Interviewer: The target is an MmcQ/YjbR family DNA-binding protein from Actinomycetes: MARPPKARVKDLHECAAALPEVQRDPAHTASPGRPSYSVRGKAFVIFRAPRKDAVDPATSAPYPDVVALYCSAADKEALVGDPDSPFFTTPHWNGYNAVLLLERDVGRLRVDELREVVTDAWLARTTKRLAATYLAEQRQ

The starting binder is a nanobody: QLQLVESGGGLVQAGGSMRLSCAASRNILFYIRGWHRQAPGKQRELVAKIYKQETDYADSVKGRFTISRDNTKNTVYLQMNSLKVEDTAVYYCAAGLRTSPEEYWGQGTQVTVSS

The predicted pose of the binder on its target:
Amino acid sequence: MARPPKARVKDLHECAAALPEVQRDPAHTASPGRPSYSVRGKAFVIFRAPRKDAVDPATSAPYPDVVALYCSAADKEALVGDPDSPFFTTPHWNGYNAVLLLERDVGRLRVDELREVVTDAWLARTTKRLAATYLAEQRQ
Amino acid sequence: QLQLVESGGGLVQAGGSMRLSCAASRNILFYIRGWHRQAPGKQRELVAKIYKQETDYADSVKGRFTISRDNTKNTVYLQMNSLKVEDTAVYYCAAGLRTSPEEYWGQGTQVTVSS
Repeated sequence: MARPPKARVKDLHECAAALPEVQRDPAHTASPGRPSYSVRGKAFVIFRAPRKDAVDPATSAPYPDVVALYCSAADKEALVGDPDSPFFTTPHWNGYNAVLLLERDVGRLRVDELREVVTDAWLARTTKRLAATYLAEQRQ
Repeated sequence: QLQLVESGGGLVQAGGSMRLSCAASRNILFYIRGWHRQAPGKQRELVAKIYKQETDYADSVKGRFTISRDNTKNTVYLQMNSLKVEDTAVYYCAAGLRTSPEEYWGQGTQVTVSS
């Protein structure tokens, strides 16, 4: 049985844009050329250059470009607490129910795994009604 | 690859309780996870599944069985209460993503309910 291919950054954009009622927001001055994706006015996927003072504690080097993906607090704890997981957080992001993924690490996920991560981010930020409708349609 | 290992099966008297566990070899937070069972001479049937905040149960086990998960341990559980002889089967853990929800299977664990 063939495995699904590894994900690419373009797959992340495509997965986000394909979800119901998603708007792609243009970059702000602080993050030029890096879009965000929102549903009902709430961002669920955000492409960011991290602050220069955000450093990887293992290497002491600044983090490269990241994607922030919203999630539940419980899921954040599970993802960040797993040493084999590519997901992490920083002091700035500790105040958000979101995890970070380096753009260069997107390929550590299969494309179908990435789609689920992006879908979870959307579910975490959308309305209860829209989430329920979406999940009911997936059962069919 | 992903490996699933069931544990917790065995012999129990009717009316009793038992908890099955299914440990995954890696984080499968986003996977649909479920329990299936197969009695001798019968087809395998879905018993319970969990996906995000949603659970679903076969009519024959509603009110008696509860599926739950501990994502920090990569483990899903099946709590079986008020067991009946007809619950006797090999119980299998299955997991997969939404597009292939039963891609991975455990080896199975025997549950035998005696009268």

Where do they meet?

Designer: On a mostly helical site. The target's acidic Asp75, Asp112, Glu113, Glu116 and Asp120 lie alongside its nonpolar Ala78, Leu79 and Val117, with Arg110 on a nearby loop. All three binding loops of the nanobody, CDR1, CDR2 and CDR3, take part. Numbering runs sequentially along each chain and follows no antibody scheme. Every structure and outcome here is computed, and none is measured.

Interviewer: What does Leu29Arg do in the binder's CDR1?

Designer: It ranks lower than the start, which remains the running best. Leu29 rests against the target's Asp75 and Leu79. Arginine might seem a good partner for the aspartate, but the prediction cannot place this binder reliably. One possible reason is that a charged side chain suits the nonpolar part of this spot poorly.

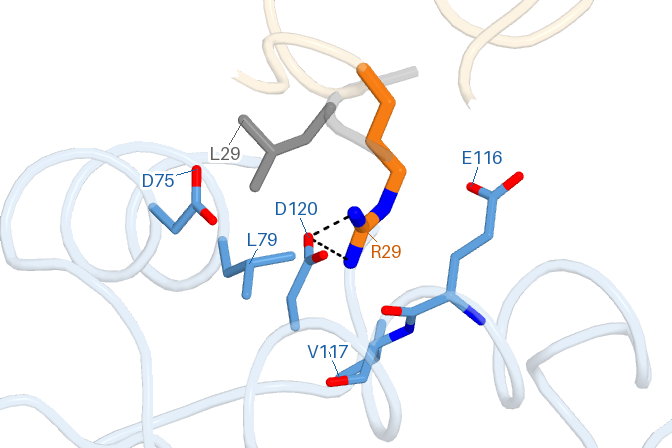
Leu29Arg, with the old side chain in gray, the new one in orange, and target residues including Asp75 and Leu79 in blue. The close-ups each come from a single predicted structure, whose polar contacts are dashed; some don't hold up in repeat predictions, and the text doesn't count them.

Interviewer: And Leu97Tyr, in CDR3?

Designer: That design is predicted to bind worse, so leucine stays. Leu97 lies against the target's Asp112, Glu113 and Glu116, whose side chains offer carbon surface as well as charge. The tyrosine version has no dependable bound structure, so I can only suggest that its larger, rigid ring fits less well against that helix.

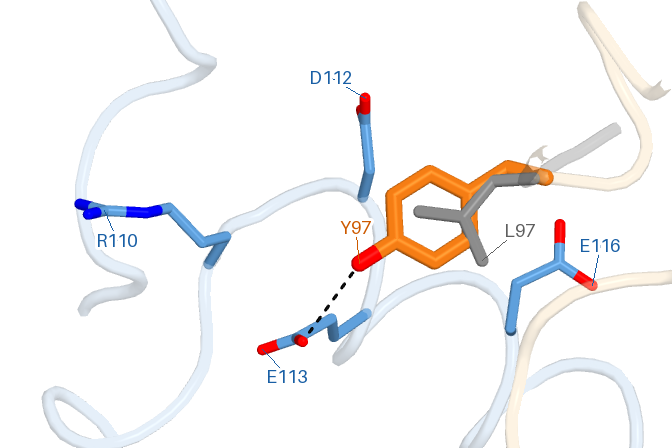
Leu97Tyr beside the target's Arg110, Asp112, Glu113 and Glu116.

Interviewer: How about Phe30Val + Thr99Leu, in CDR1 and CDR3?

Designer: The pair ranks higher and becomes the running best. Phe30 touches the target's Leu79, Glu116, Val117 and Asp120, while the smaller valine keeps only Glu116 and Val117. Neither threonine nor leucine at binder position 99 makes a consistent contact at this stage. The binder's Tyr51 also moves its hydrogen bond from the target's Glu116 to Asp120. These contacts do not clearly explain the gain, and neither change can take the credit alone.

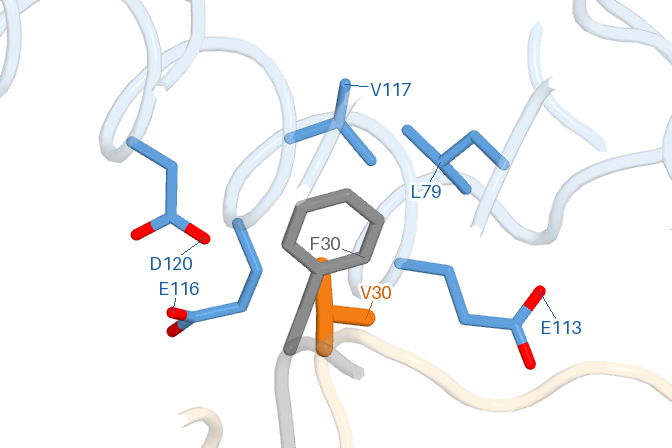
Phe30Val among the target's Leu79, Glu116, Val117 and Asp120.

Interviewer: From there, what happens with Leu29Tyr + Val30Leu?

Designer: Predicted binding is better, and both changes carry forward. Where Leu29 touches the target's Asp75 and Leu79, Tyr29 lies against Asp75 and Ala78 and adds a hydrogen bond to Asp75. Leu30 keeps valine's contact with the target's Val117 and trades Glu116 for Leu79. Elsewhere, the binder's Tyr51 returns its hydrogen bond to the target's Glu116, and the binder's Glu103 sits close to the target's Asp112. Plausibly tyrosine suits a partly polar edge while leucine reaches across the nonpolar patch, though their effects cannot be separated.

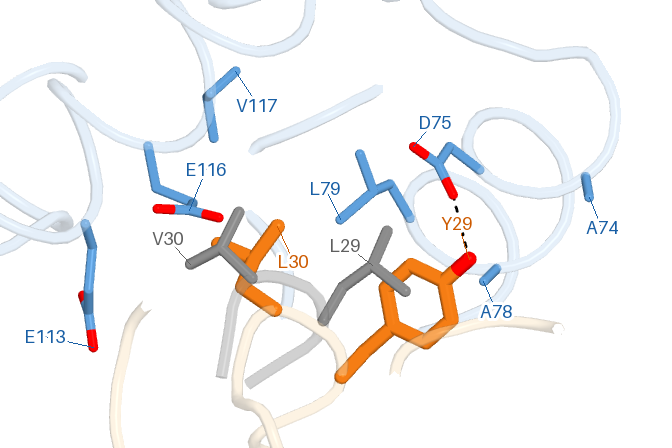
Leu29Tyr + Val30Leu with the target's Asp75, Ala78, Leu79 and Val117.

Interviewer: What about Glu103Met, in CDR3?

Designer: It ranks higher, making it the new running best. Glu103 forms a salt bridge with the target's Arg110 in the starting design, but by now it only brings a negative charge near the target's Asp112. Methionine is neutral and finds no regular partner, so relief of repulsion is the likely benefit. The loop also gains contacts: the binder's Arg98 and Leu99 form backbone hydrogen bonds to the target's Glu116, and Leu99 meets the target's Arg115. The binder's Tyr51 loses its bond to that glutamate.

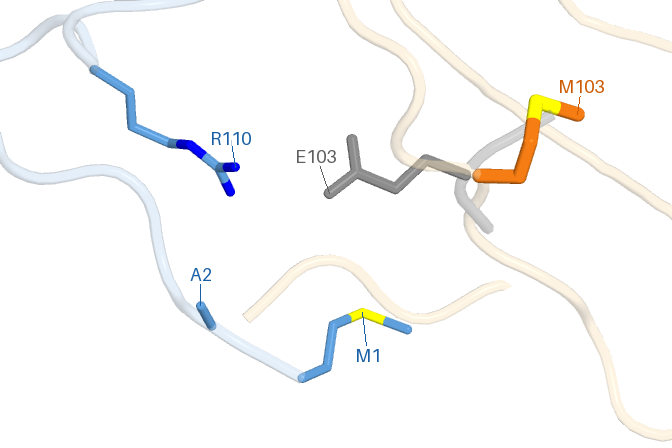
Glu103Met near the target's Met1, Ala2 and Arg110.

Interviewer: In the same loop, how does Leu99Arg fare?

Designer: It is predicted to bind worse, and leucine is kept. Leu99 nestles against the target's Arg115, Glu116, Thr119 and Gln138. Arginine keeps the backbone hydrogen bond and forms salt bridges with the target's Glu116 and Asp120, but gives up Arg115 and Gln138. Meanwhile the binder's Arg98 loses its own bridges to those acids, along with its backbone bond. The neighboring arginines appear to compete for the same partners.

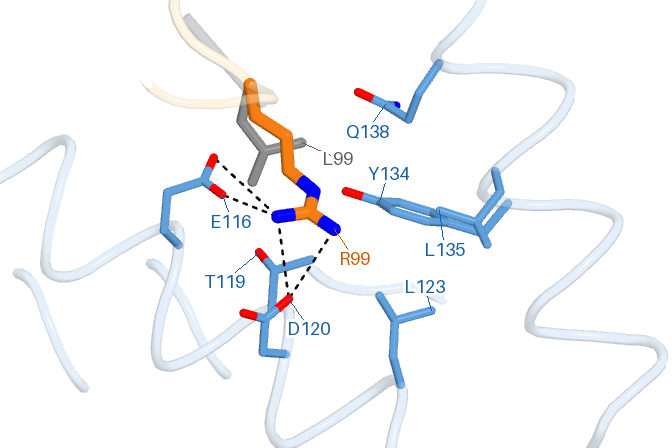
Leu99Arg with the target's Glu116, Thr119, Asp120 and Gln138.

Interviewer: What comes of Asn27Lys + Arg98Ile?

Designer: That design ranks far lower and is set aside. In the running best, Asn27 in CDR1 touches the target's Asp82, and Arg98 pairs its charge with the target's Glu116 and Asp120. Isoleucine cannot form salt bridges, which may be the cost. But the altered binder finds no trustworthy placement, and the lysine could contribute too.

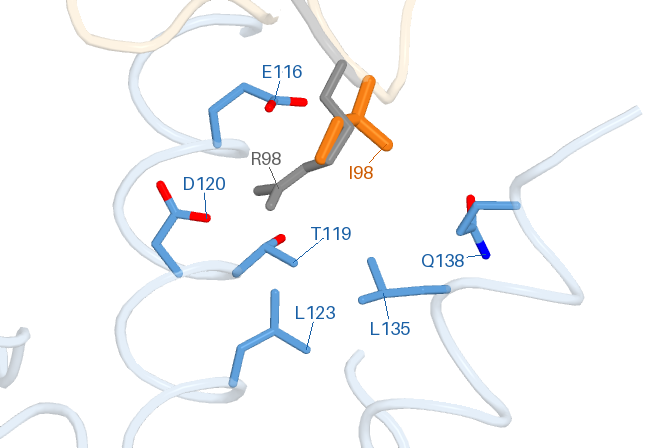
Arg98Ile with the target's Glu116, Thr119, Asp120 and Gln138.

Interviewer: And Gln53Gly + Arg98Ile?

Designer: Predicted binding is again far worse, so neither is adopted. Gln53 in CDR2 only grazes the target's Ala74, and glycine makes no lasting contact. Ile98 retains the backbone hydrogen bond to the target's Glu116 but loses arginine's packing and salt bridges. Since both designs share Arg98Ile, suspicion falls there, although glycine might also loosen CDR2.

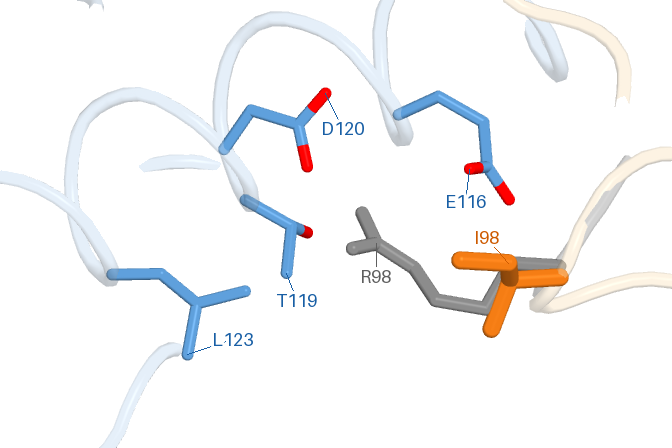
Arg98Ile beside the target's Glu116, Thr119, Asp120 and Leu123.

Interviewer: How does Tyr31Val + Arg98Gln compare?

Designer: It ranks far below the running best, which stands. Tyr31 in CDR1 leans on the target's Glu113 and hydrogen bonds to it. Valine lacks that reach and the hydroxyl, while glutamine at binder position 98 is polar but uncharged. The modelled complex is too uncertain to read, so either loss, or both, could be responsible.

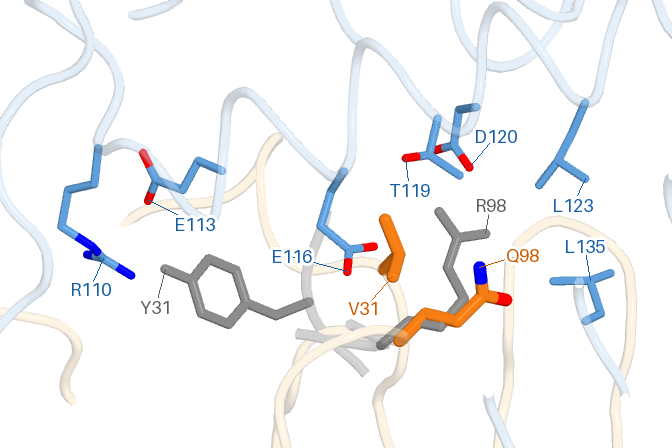
Tyr31Val + Arg98Gln with the target's Arg110, Glu113, Glu116 and Asp120.

Interviewer: What does Tyr31Lys do on its own?

Designer: It is predicted to bind far worse, so tyrosine stays. Lysine could in principle pair with the target's Glu113, yet it holds no stable contact, and the binder shifts on the target. This single change suggests that tyrosine's ring and hydroxyl help seat the binder in a way that a flexible positive side chain cannot.

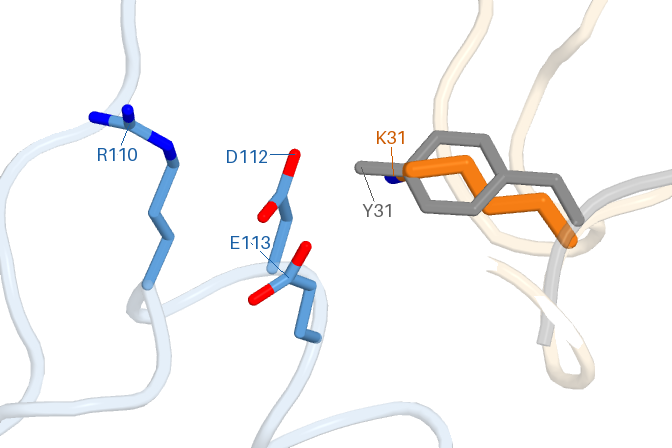
Tyr31Lys near the target's Arg110, Asp112 and Glu113.

Interviewer: What about Tyr51His + Arg98Asn?

Designer: The pair ranks lower and is not carried forward. Tyr51 in CDR2 now just brushes the target's Glu116 and Asp120, and histidine has no consistent contact. Asn98 keeps only the backbone hydrogen bond to the target's Glu116. That fits a need for arginine's length and charge, though the contacts do not explain why the drop is smaller than in the other designs that replace it.

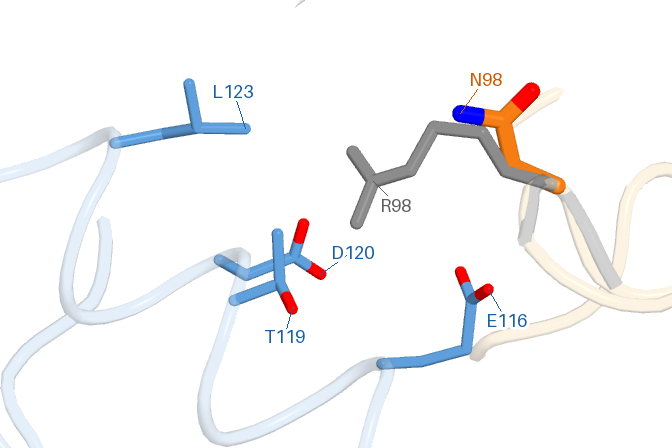
Arg98Asn beside the target's Glu116, Thr119, Asp120 and Leu123.

Interviewer: And Tyr51Lys + Glu102Asn?

Designer: This one ranks far lower, leaving the running best in place. Lys51 makes only glancing contact with the target's Glu116, with no salt bridge. In CDR3, Glu102 has no regular partner, and asparagine there skims the target's Met1 and Pro4. The cost may lie elsewhere. Although the binder's Leu30 gains contact with the target's Glu113, Arg98 loses its backbone bond to the target's Glu116, Leu99 leaves the target's Gln138, and Tyr104 loses its hydrogen bond to the target's Arg110. Which change disturbs CDR3 is unclear.

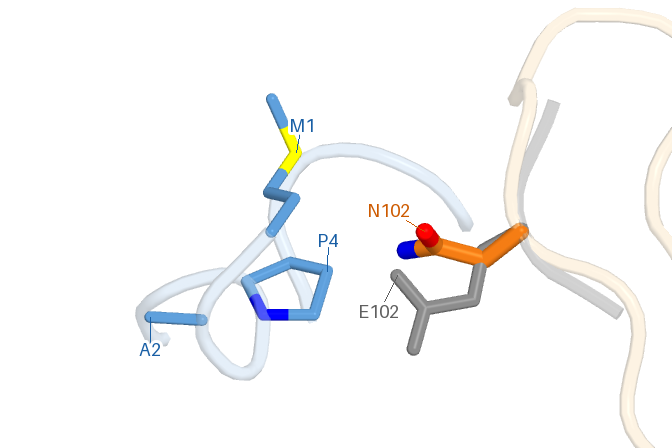
Glu102Asn near the target's Met1, Ala2 and Pro4.

Interviewer: How does Glu102Gln alone do?

Designer: It ranks about the same, so glutamate remains. Glutamine removes the charge and picks up a contact with the target's Met1, at the very end of the chain. Chain ends are often mobile, which may be why touching one adds so little.

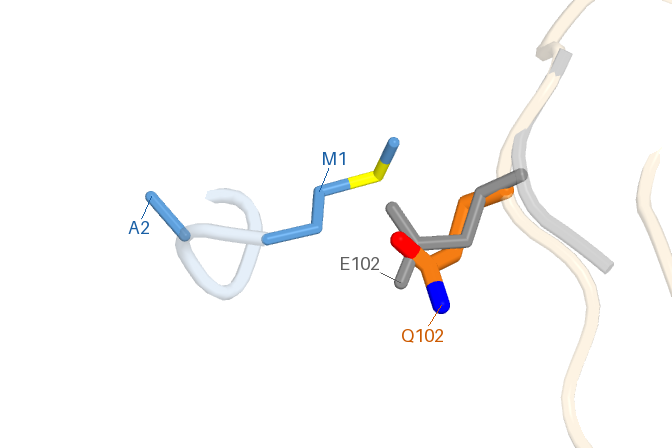
Glu102Gln near the target's Met1 and Ala2.

Interviewer: What happens with Lys52His, in CDR2?

Designer: Binding is predicted to be far worse, and lysine is retained. Lys52 lies against the target's Asp75 and forms salt bridges with both Asp75 and Asp120. Histidine, shorter and mostly neutral, makes just a hydrogen bond to Asp120. The binder's Tyr31 also stops packing against the target's Glu113. New hydrogen bonds from the binder's Tyr51 to the target's Glu116 and Asp120 do not compensate, nor does the binder's Asn71 meeting the target's Ala78. A positive charge between the aspartates seems important.

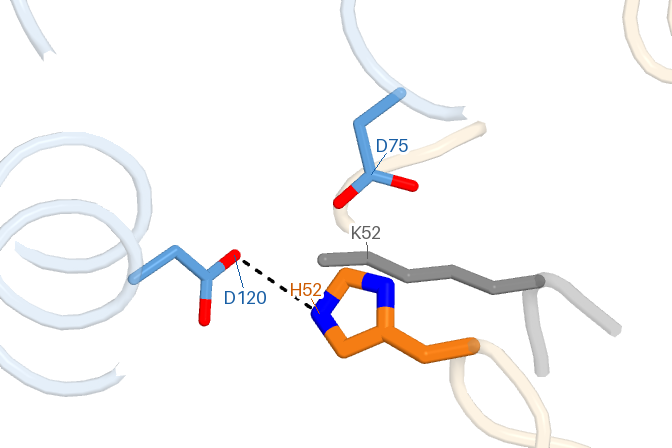
Lys52His with the target's Asp75 and Asp120.

Interviewer: And Leu30Ile, in CDR1?

Designer: The ranking is essentially unchanged, and leucine stays. In the running best, Leu30 touches the target's Val117. Isoleucine keeps that contact and adds the target's Glu113. Both are nonpolar and equal in size, so the spot apparently tolerates either branching pattern.

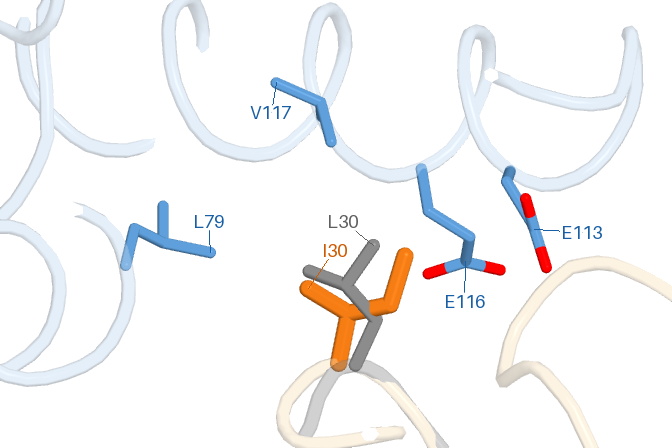
Leu30Ile among the target's Leu79, Glu113, Glu116 and Val117.

Interviewer: Which design is best overall?

Designer: The one that differs from the start by Leu29Tyr + Phe30Leu + Thr99Leu + Glu103Met. It ranks far higher than the start, and its interface is predicted with confidence.

Its sequence is: QLQLVESGGGLVQAGGSMRLSCAASRNIYLYIRGWHRQAPGKQRELVAKIYKQETDYADSVKGRFTISRDNTKNTVYLQMNSLKVEDTAVYYCAAGLRLSPEMYWGQGTQVTVSS

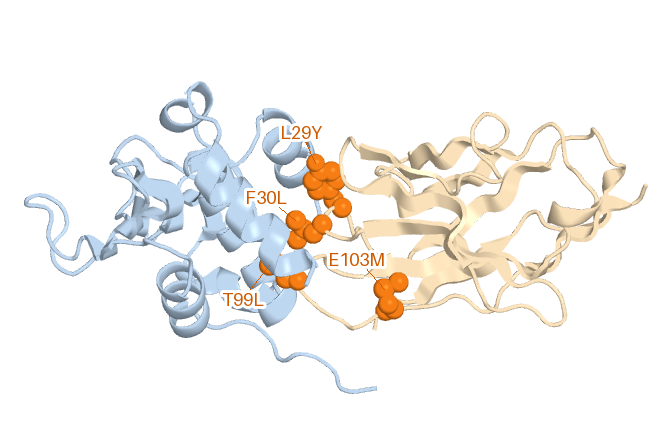
The whole final complex, with the target in pale blue, the binder in pale orange, and side chains that differ from the start as orange spheres.

Interviewer: So what does this target want from a binder?

Designer: The predictions favor positive charge at particular places: binder Lys52 between the target's Asp75 and Asp120, and binder Arg98 between the target's Glu116 and Asp120. The case for Arg98 is less direct, since it is only ever replaced alongside another change. In CDR1 they favor Tyr31 on the target's Glu113 and, as a pair, Tyr29 on the target's Asp75 with leucine or isoleucine at position 30 over the target's Val117. In CDR3 they favor leucines at 97 and 99 against the helix, and a neutral residue such as methionine at 103.

They disfavor a negative charge near the target's Asp112, a tyrosine ring at binder position 97, and positive charge added just because the site is acidic. Arginine at binder position 29 or 99 and lysine at 31 each rank lower, apparently because those positions need side chains that pack.